A helical minibinder for a Sphingobacterium glyoxalase

The target was a Sphingobacterium protein annotated as a glyoxalase, and the sequence used may represent just one domain. The binding site was a helical surface that mixed aromatic and aliphatic side chains with polar and charged ones.

Target sequence: MKRLYVILFLLLFGWDDFASAQATQPKDSLLLAKTFLLDIQRSLSKKQERQQKIVMLDSLINKGKSLDKVFHRSQLSHLSRSFQFILQSLVLYKSDLKIAADSPMERQYLDKNIPLLLKQIDNFRASRR

Starting binder sequence: MSDLEKLFELLSETFDELVPIKDPKEEEREENGEPPSEEELQVREAVKTVMMLAQETANEIAA

Here is the predicted structure of the unmutated complex.
């Protein structure tokens, strides 16, 4: 009886999450993160009206949420946290635009911290060689 | 553990307290275009501040 209880617990706890985490390598996650961060920079450099920016940010947020699920936090602790902050900055920027607030703080956050995170990713990958 | 690393952990814990694992109702409200409450706006401003401080601390650690 107790062994059946443990098996059911593991099934309910997300068999899919376990399998997904095991398939993802830390190096692959960092390459995906780098590509996404560059995509953010290109997307933000476009001159767009407020509503177009909201649609673009929504797309980027959805991509970022999917990528965040594959991060292996145990080997990427500071990088994973910095990526979560970038994702949260996109969410806050979209929210500010939806209430017609000018949001220079979040744009400045992204402009400063995306390049720094890209550098930290490159440094981490070099140290792992 | 350095003082900067201790500060980063404290700010990260504060961030986690302010931005819990997303409430499905909060995500549903945002998807439906409903405006945030005054309390939600105050929490968002606190999140912006804590996140900025945490990232500045992480940048100093990495420097």
């Amino acid at each position: 009886m107790k062994r059946l209880y443990v098996i059911l617990f593991l099934l309910l706890f997300g068999w899919d999450d376990f399998a997904s985490a095991q398939a993802t390598q830390p190096k692959d996650s960092l390459l995906l993160a780098k590509t996404f961060l560059l995509d953010i920079q290109r997307s933000l450099s476009k001159k767009q009206e407020r509503q177009q920016k909201i649609v673009m940010l929504d797309s980027l947020i959805n991509k970022g949420k999917s990528l965040d699920k594959v991060f292996h936090r145990s080997q990427l602790s500071h990088l994973s946290r910095s990526f979560q902050f970038i994702l949260q900055s996109l969410v806050l920027y979209k929210s500010d635009l939806k209430i017609a607030a000018d949001s220079p703080m979040e744009r400045q956050y992204l402009d400063k911290n995306i390049p720094l995170l890209l550098k930290q990713i490159d440094n981490f990958r070099a140290s792992r060689r | 553990m350095s003082d900067l690393e201790k500060l980063f952990e404290l700010l990260s814990e504060t961030f986690d307290e302010l931005v819990p694992i997303k409430d499905p109702k909060e995500e549903e409200r945002e998807e439906n275009g409903e405006p945030p409450s005054e309390e939600e706006l105050q929490v968002r401003e606190a999140v912006k501040t804590v996140m900025m401080l945490a990232q500045e601390t992480a940048n100093e650690i990495a420097a």

All structures and binding effects described here were computed, and only experiments could confirm them.

The 63-residue binder met the site with two helices joined by a loop. Helix 1 faced target H78, R81, F85 and Q88, while helix 2 ran past L92 and F85 to Y109, K112 and N113. Below, residues numbered up to 63 belong to the binder, and higher numbers to the target. Each variant was built on the best design so far and compared with it.

1. M51E greatly underperformed the starting design in silico and was discarded. M51, on helix 2, had nestled among target F85, Q88, S89 and Y109, and with glutamate there, no reliable complex was predicted. Burying a charge beside these rings probably cost too much in lost hydration.

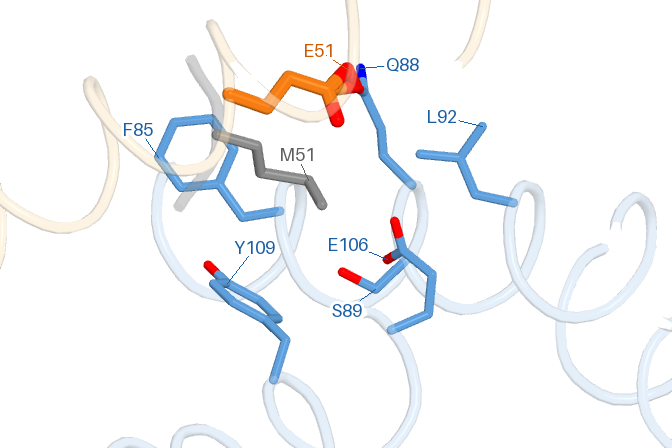
M51E near target F85, Q88, S89 and Y109, with the old side chain in gray, the new one in orange and target residues in blue. Throughout, dashed lines are the polar contacts of just the one model drawn; a bond that most other predictions lack is treated as absent in the text.

2. V19L/R44E/V47I/M51K was far less likely to bind, by the model, and had no dependable placement. V19 and V47 had only grazed the target, while R44 had rested against L92. Lysine again put a charge at position 51, a plausible but not isolated cause.

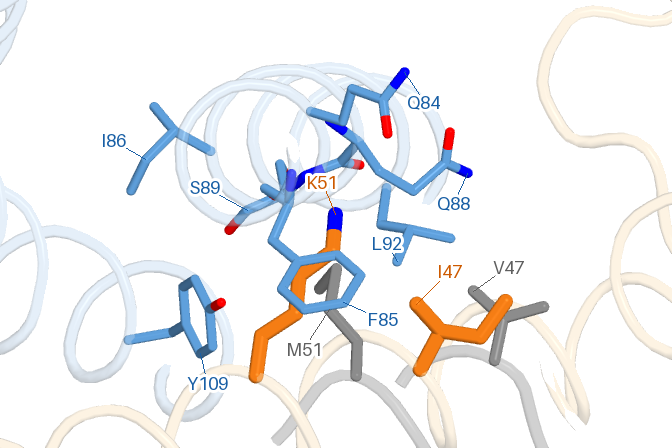
M51K and V47I near target F85, Q88, L92 and Y109.

3. F15W performed about as well as the starting design in silico and was not kept. On helix 1, F15 had lain against target F85 and Q88. Tryptophan preserved these contacts and reached R81 and Q84, suggesting room for a larger ring but no clear benefit from it.

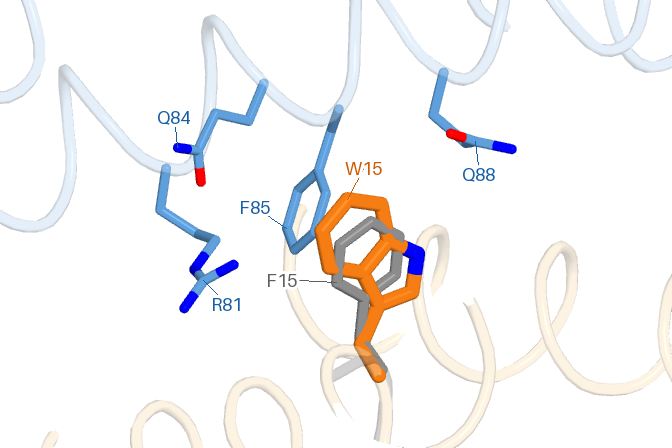
F15W beside target R81, Q84, F85 and Q88.

4. D16E/L41S/V47A/A54F underperformed badly in silico, leaving the binder's position uncertain. D16 had formed a salt bridge with target R81, while L41 and V47 had made only glancing contacts. A54 had sat against F85, where phenylalanine may have been too bulky, although any of the mutations could have contributed.

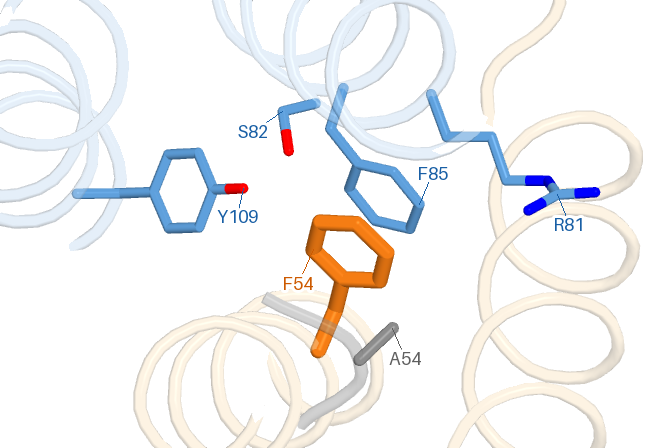
A54F near target R81, S82, F85 and Y109.

5. G33H/M52I/Q55E/E56L made binding much less likely, by the model, and yielded no convincing complex. G33, in the loop, and M52 had touched the target little or not at all. Q55 had hydrogen-bonded to target S82 amid F85, Y109 and N113, and E56 had paired with K112. Charging the former and removing the latter's charge may both have hurt.

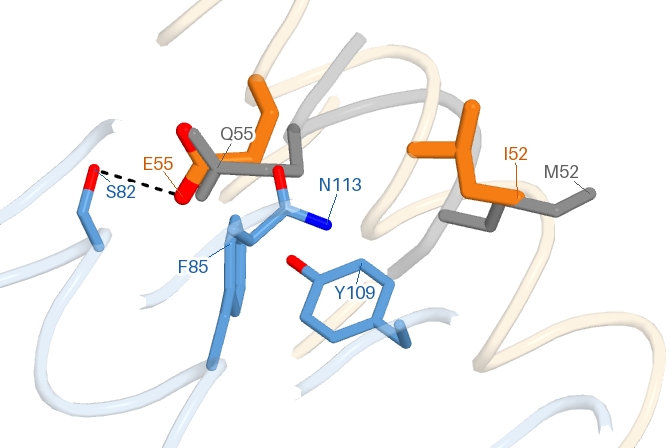
Q55E and M52I near target S82, F85, Y109 and N113.

6. F15N/E27D/Q55L/E56A also underperformed by a wide margin in silico, with no settled binding mode. E27 had made no lasting contact, but the other mutations removed the ring beside target F85, the amide that bonded to S82 and the charge facing K112. Their effects could not be separated.

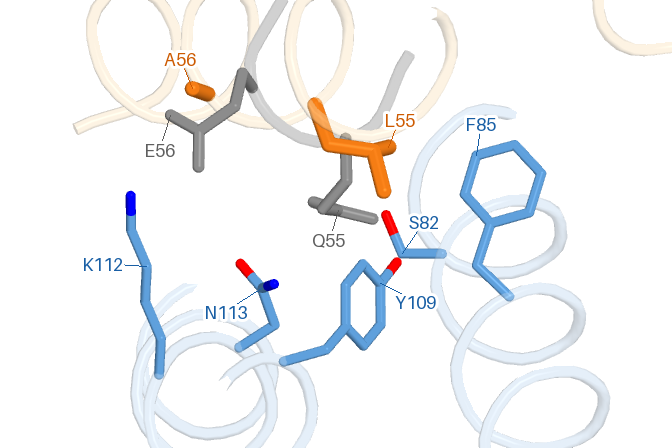
Q55L and E56A near target S82, F85, Y109 and K112.

7. With Q55W, the binder was far less likely to bind, by the model, and could not be placed reliably. The rigid indole probably could neither fit the space by target F85 and Y109 nor reproduce glutamine's hydrogen bond to S82.

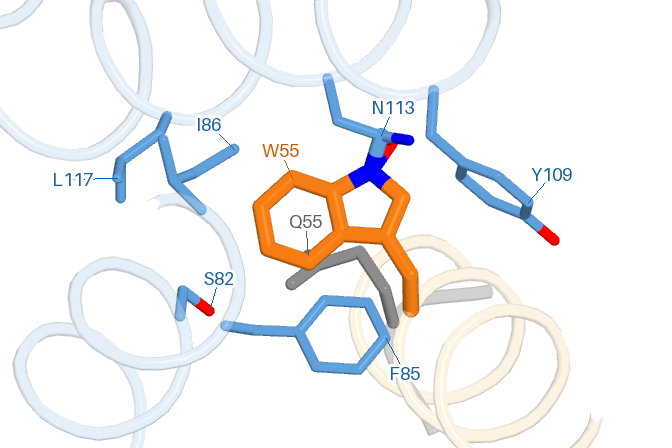
Q55W among target S82, F85, Y109 and N113.

8. T14F/K25R/R44E/M51K underperformed severely in silico and gave no trustworthy complex. T14 and K25 had lacked stable target contacts. Suspicion therefore fell on the mutations shared with variant 2, which reversed the charge beside target L92 and introduced one near F85 and Y109.

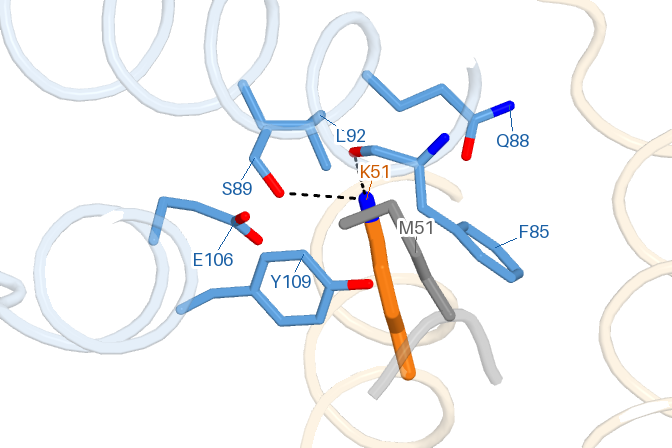
M51K near target F85, Q88, L92 and Y109.

9. E56D outperformed the starting design in silico and became the best design so far. Aspartate retained the salt bridge to target K112 with a shorter side chain. Nearby, Q55 packed against S82 and N59 gained a hydrogen bond to Q120, suggesting that this end of helix 2 had settled more snugly.

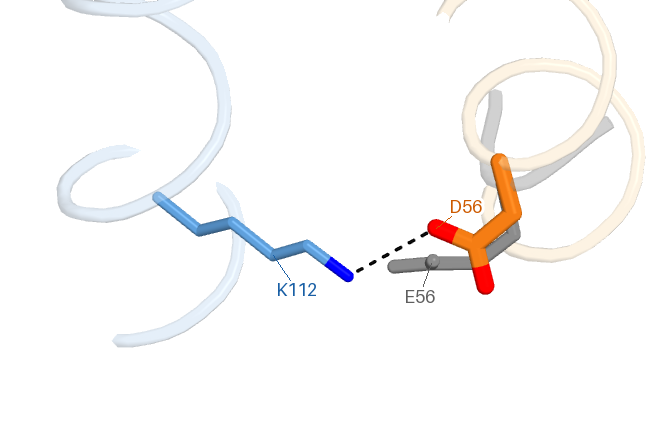
E56D beside target K112.

10. D16R/A54F/D56K/A62L was much less likely to bind, by the model, than the E56D design, and its placement was unresolved. D16 and D56 had paired with target R81 and K112, so positive charges there presumably turned attraction into repulsion. The other mutations added bulk where alanines had met F85 and Q120.

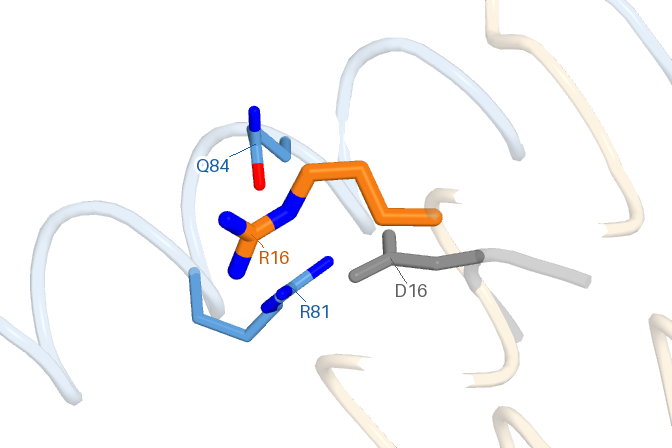
D16R near target R81 and Q84.

11. F8M/E26D/P36G/M52S underperformed sharply in silico, with no credible bound arrangement. F8 had leaned on target H78 and R81, P36 on I99, and M52 on M105, while E26 had no persistent partner. Reduced packing and a looser loop were possible causes.

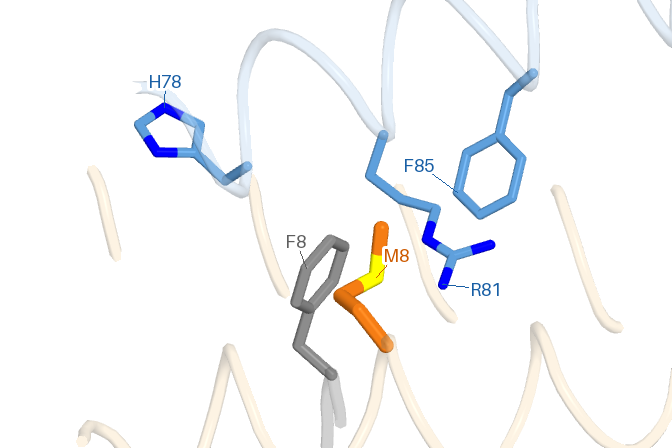
F8M near target H78, R81 and F85.

12. Q55N left the binder far less likely to bind, by the model, and without a well-defined position. Asparagine kept the amide but was one methylene shorter. Position 55 apparently needed glutamine's reach to bond with target S82 while lying against F85 and Y109.

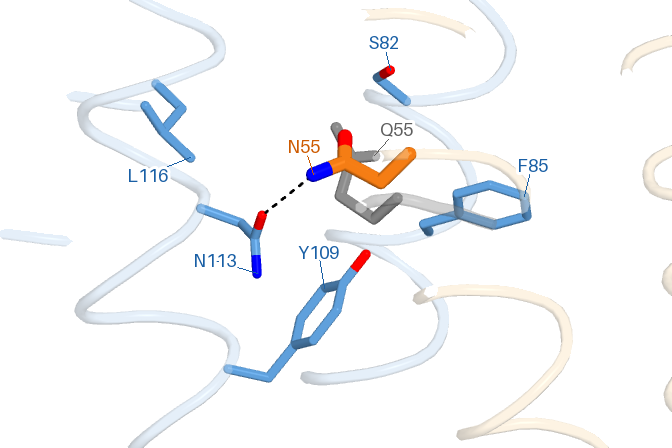
Q55N among target S82, F85, Y109 and N113.

13. F15D/E31W/V47N/A54G greatly underperformed in silico, and no reliable complex emerged. F15 and A54 had both touched target F85, whereas E31 had only brushed K98, and V47 had skimmed Q88 and L92. Losing nonpolar surface around F85 may have mattered, as may glycine's tendency to destabilize helices.

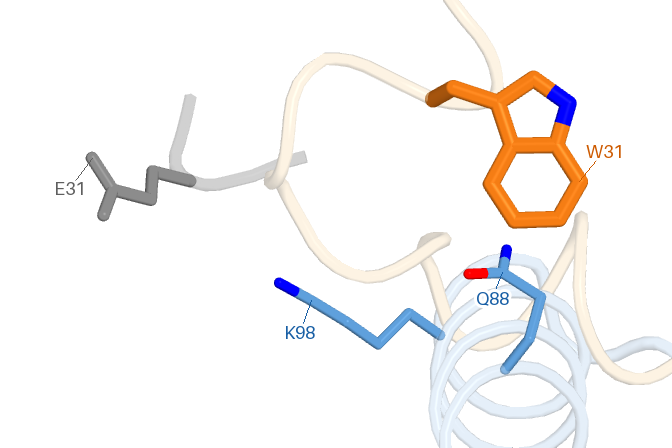
E31W with target Q88 and K98.

14. P20A was more likely to bind, by the model, and joined E56D in the best design so far. Neither proline nor alanine held a target contact, but binder E30 gained packing and a salt bridge with target K98. Proline lacks the backbone NH used in helical hydrogen bonding, so replacing it may have steadied helix 1.

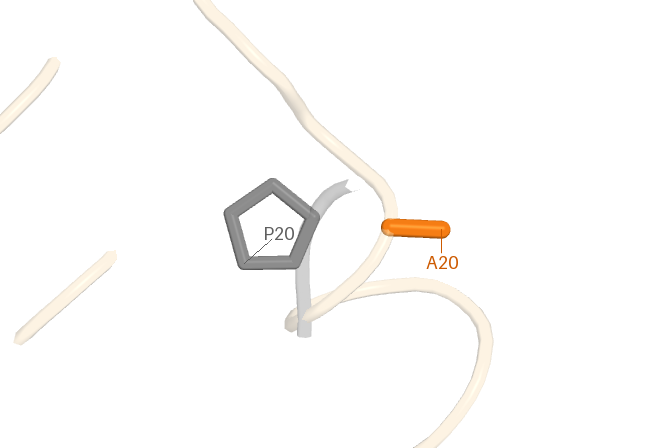
P20A, with no target residue close enough to be drawn.

15. P24A/E27K/M52Y/T57V outperformed that design in silico, and all four mutations were carried forward. M52 had only grazed target M105 and Y109, whereas tyrosine packed against E106 and Y109 and hydrogen-bonded to E106. The other mutated positions made no sustained contacts. Elsewhere, F8, V19 and K22 gained packing with F85, Q88 and L92, respectively, while E30 and Q55 lost some. The tyrosine and the removal of another proline were both plausible contributors, but neither was tested alone.

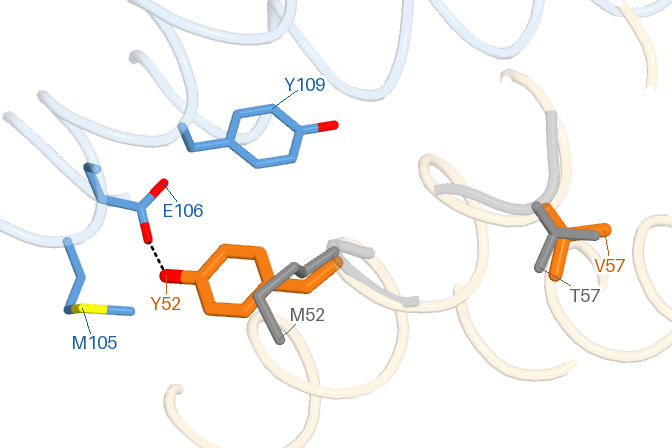
M52Y and T57V near target M105, E106 and Y109.

16. F15L underperformed the best design so far by a large margin in silico. Leucine still touched target F85 but lost the packing with Q88. Binder R44 left L92 and bonded to S95 and D96, and E26 also bonded to S95, without rescuing the variant. Hydrophobicity alone seemed insufficient at position 15.

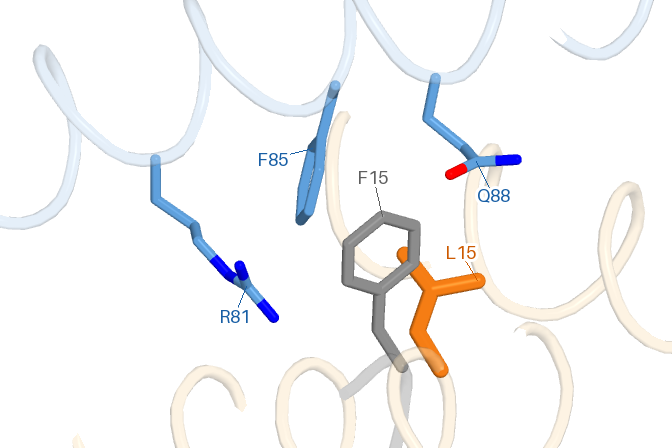
F15L beside target R81, F85 and Q88.

17. F15R made binding far less likely, by the model. Arginine hydrogen-bonded to target Q88 and lay against it, but abandoned F85. Along helix 1, F8, S12 and V19 lost their packing with H78, R81 and Q88, respectively. New polar contacts, including the same E26 and R44 bonds, apparently could not replace the aromatic ring.

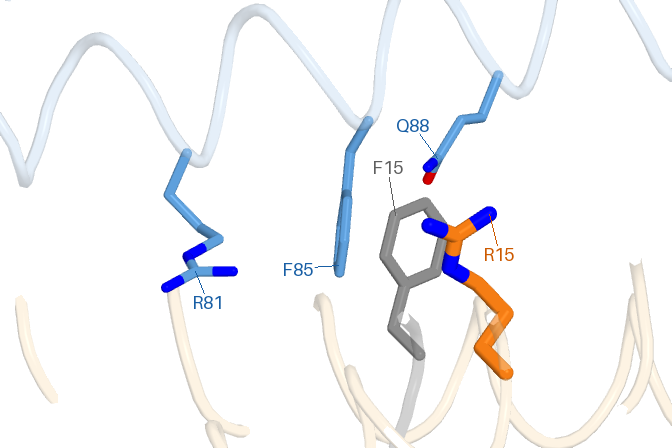
F15R beside target R81, F85 and Q88.

18. S12N/F15D/R44Q/Q55S underperformed heavily in silico. N12 stayed against target R81, and D15 formed a salt bridge with R81 and a hydrogen bond with Q88, but Q44 only brushed L92. S55 kept glutamine's hydrogen bond to Y109 while losing S82, F85 and N113, and N59 lost its bonds to N113 and Q120. Withdrawing from F85 at both positions 15 and 55 probably outweighed the new interactions.

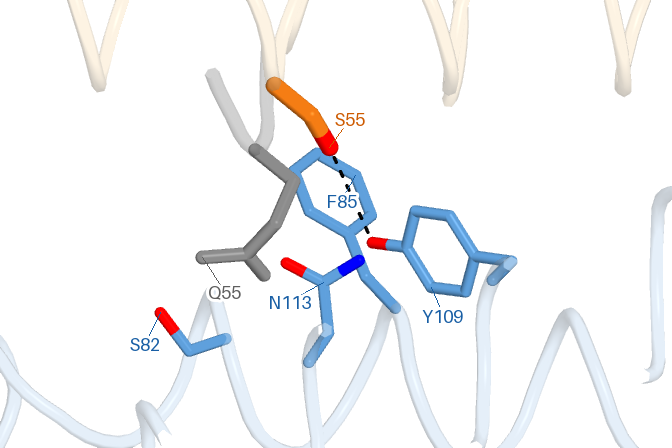
Q55S near target S82, F85, Y109 and N113.

19. F15Y was about as likely to bind, by the model, as the best design so far, and was not adopted. Tyrosine preserved the packing with target F85 and Q88, although V19 lost contact with Q88 and M51 with L92. Like tryptophan, it supported the inference that this position needed an aromatic ring.

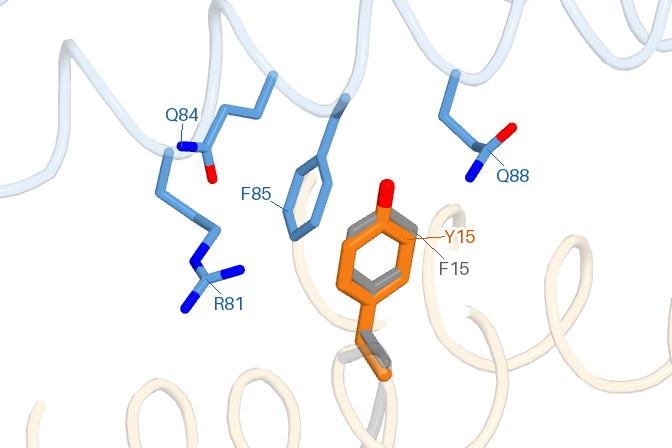
F15Y beside target R81, Q84, F85 and Q88.

The best design overall was variant 15, which carried P20A/P24A/E27K/M52Y/E56D/T57V. It far outperformed the starting design in silico, and its interface was predicted with confidence.

Final binder sequence: MSDLEKLFELLSETFDELVAIKDAKEKEREENGEPPSEEELQVREAVKTVMYLAQDVANEIAA

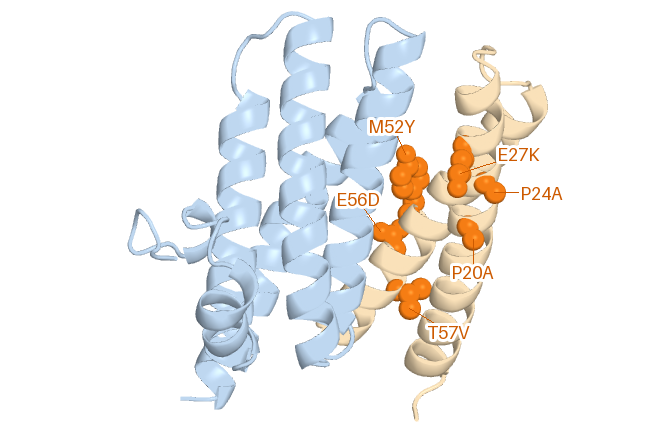
The final complex, with the target in pale blue, the binder in pale orange and side chains that differ from the start as orange spheres.

The predictions favored a binder that surrounded target F85 with F8, F15, M51, A54 and Q55. Position 15 needed an aromatic side chain, with phenylalanine, tyrosine and tryptophan performing similarly. Position 51 suited methionine, which is flexible and nonpolar, and position 55 suited glutamine, whose amide reached target S82 and Y109. Alanine at position 54 also appeared to fit, although it was never changed alone.

Around this core, the predictions favored acidic residues facing target R81 and K112, with aspartate preferred to glutamate at position 56. The best design also paired K48 with target D96, Y52 with E106, and N59 with N113 and Q120, and it had alanines in place of the prolines in helix 1. The changes to avoid, by the model, were a charge at position 51, a nonaromatic residue at 15, a shorter or bulkier residue at 55 and, less certainly, positive charges opposite R81 and K112.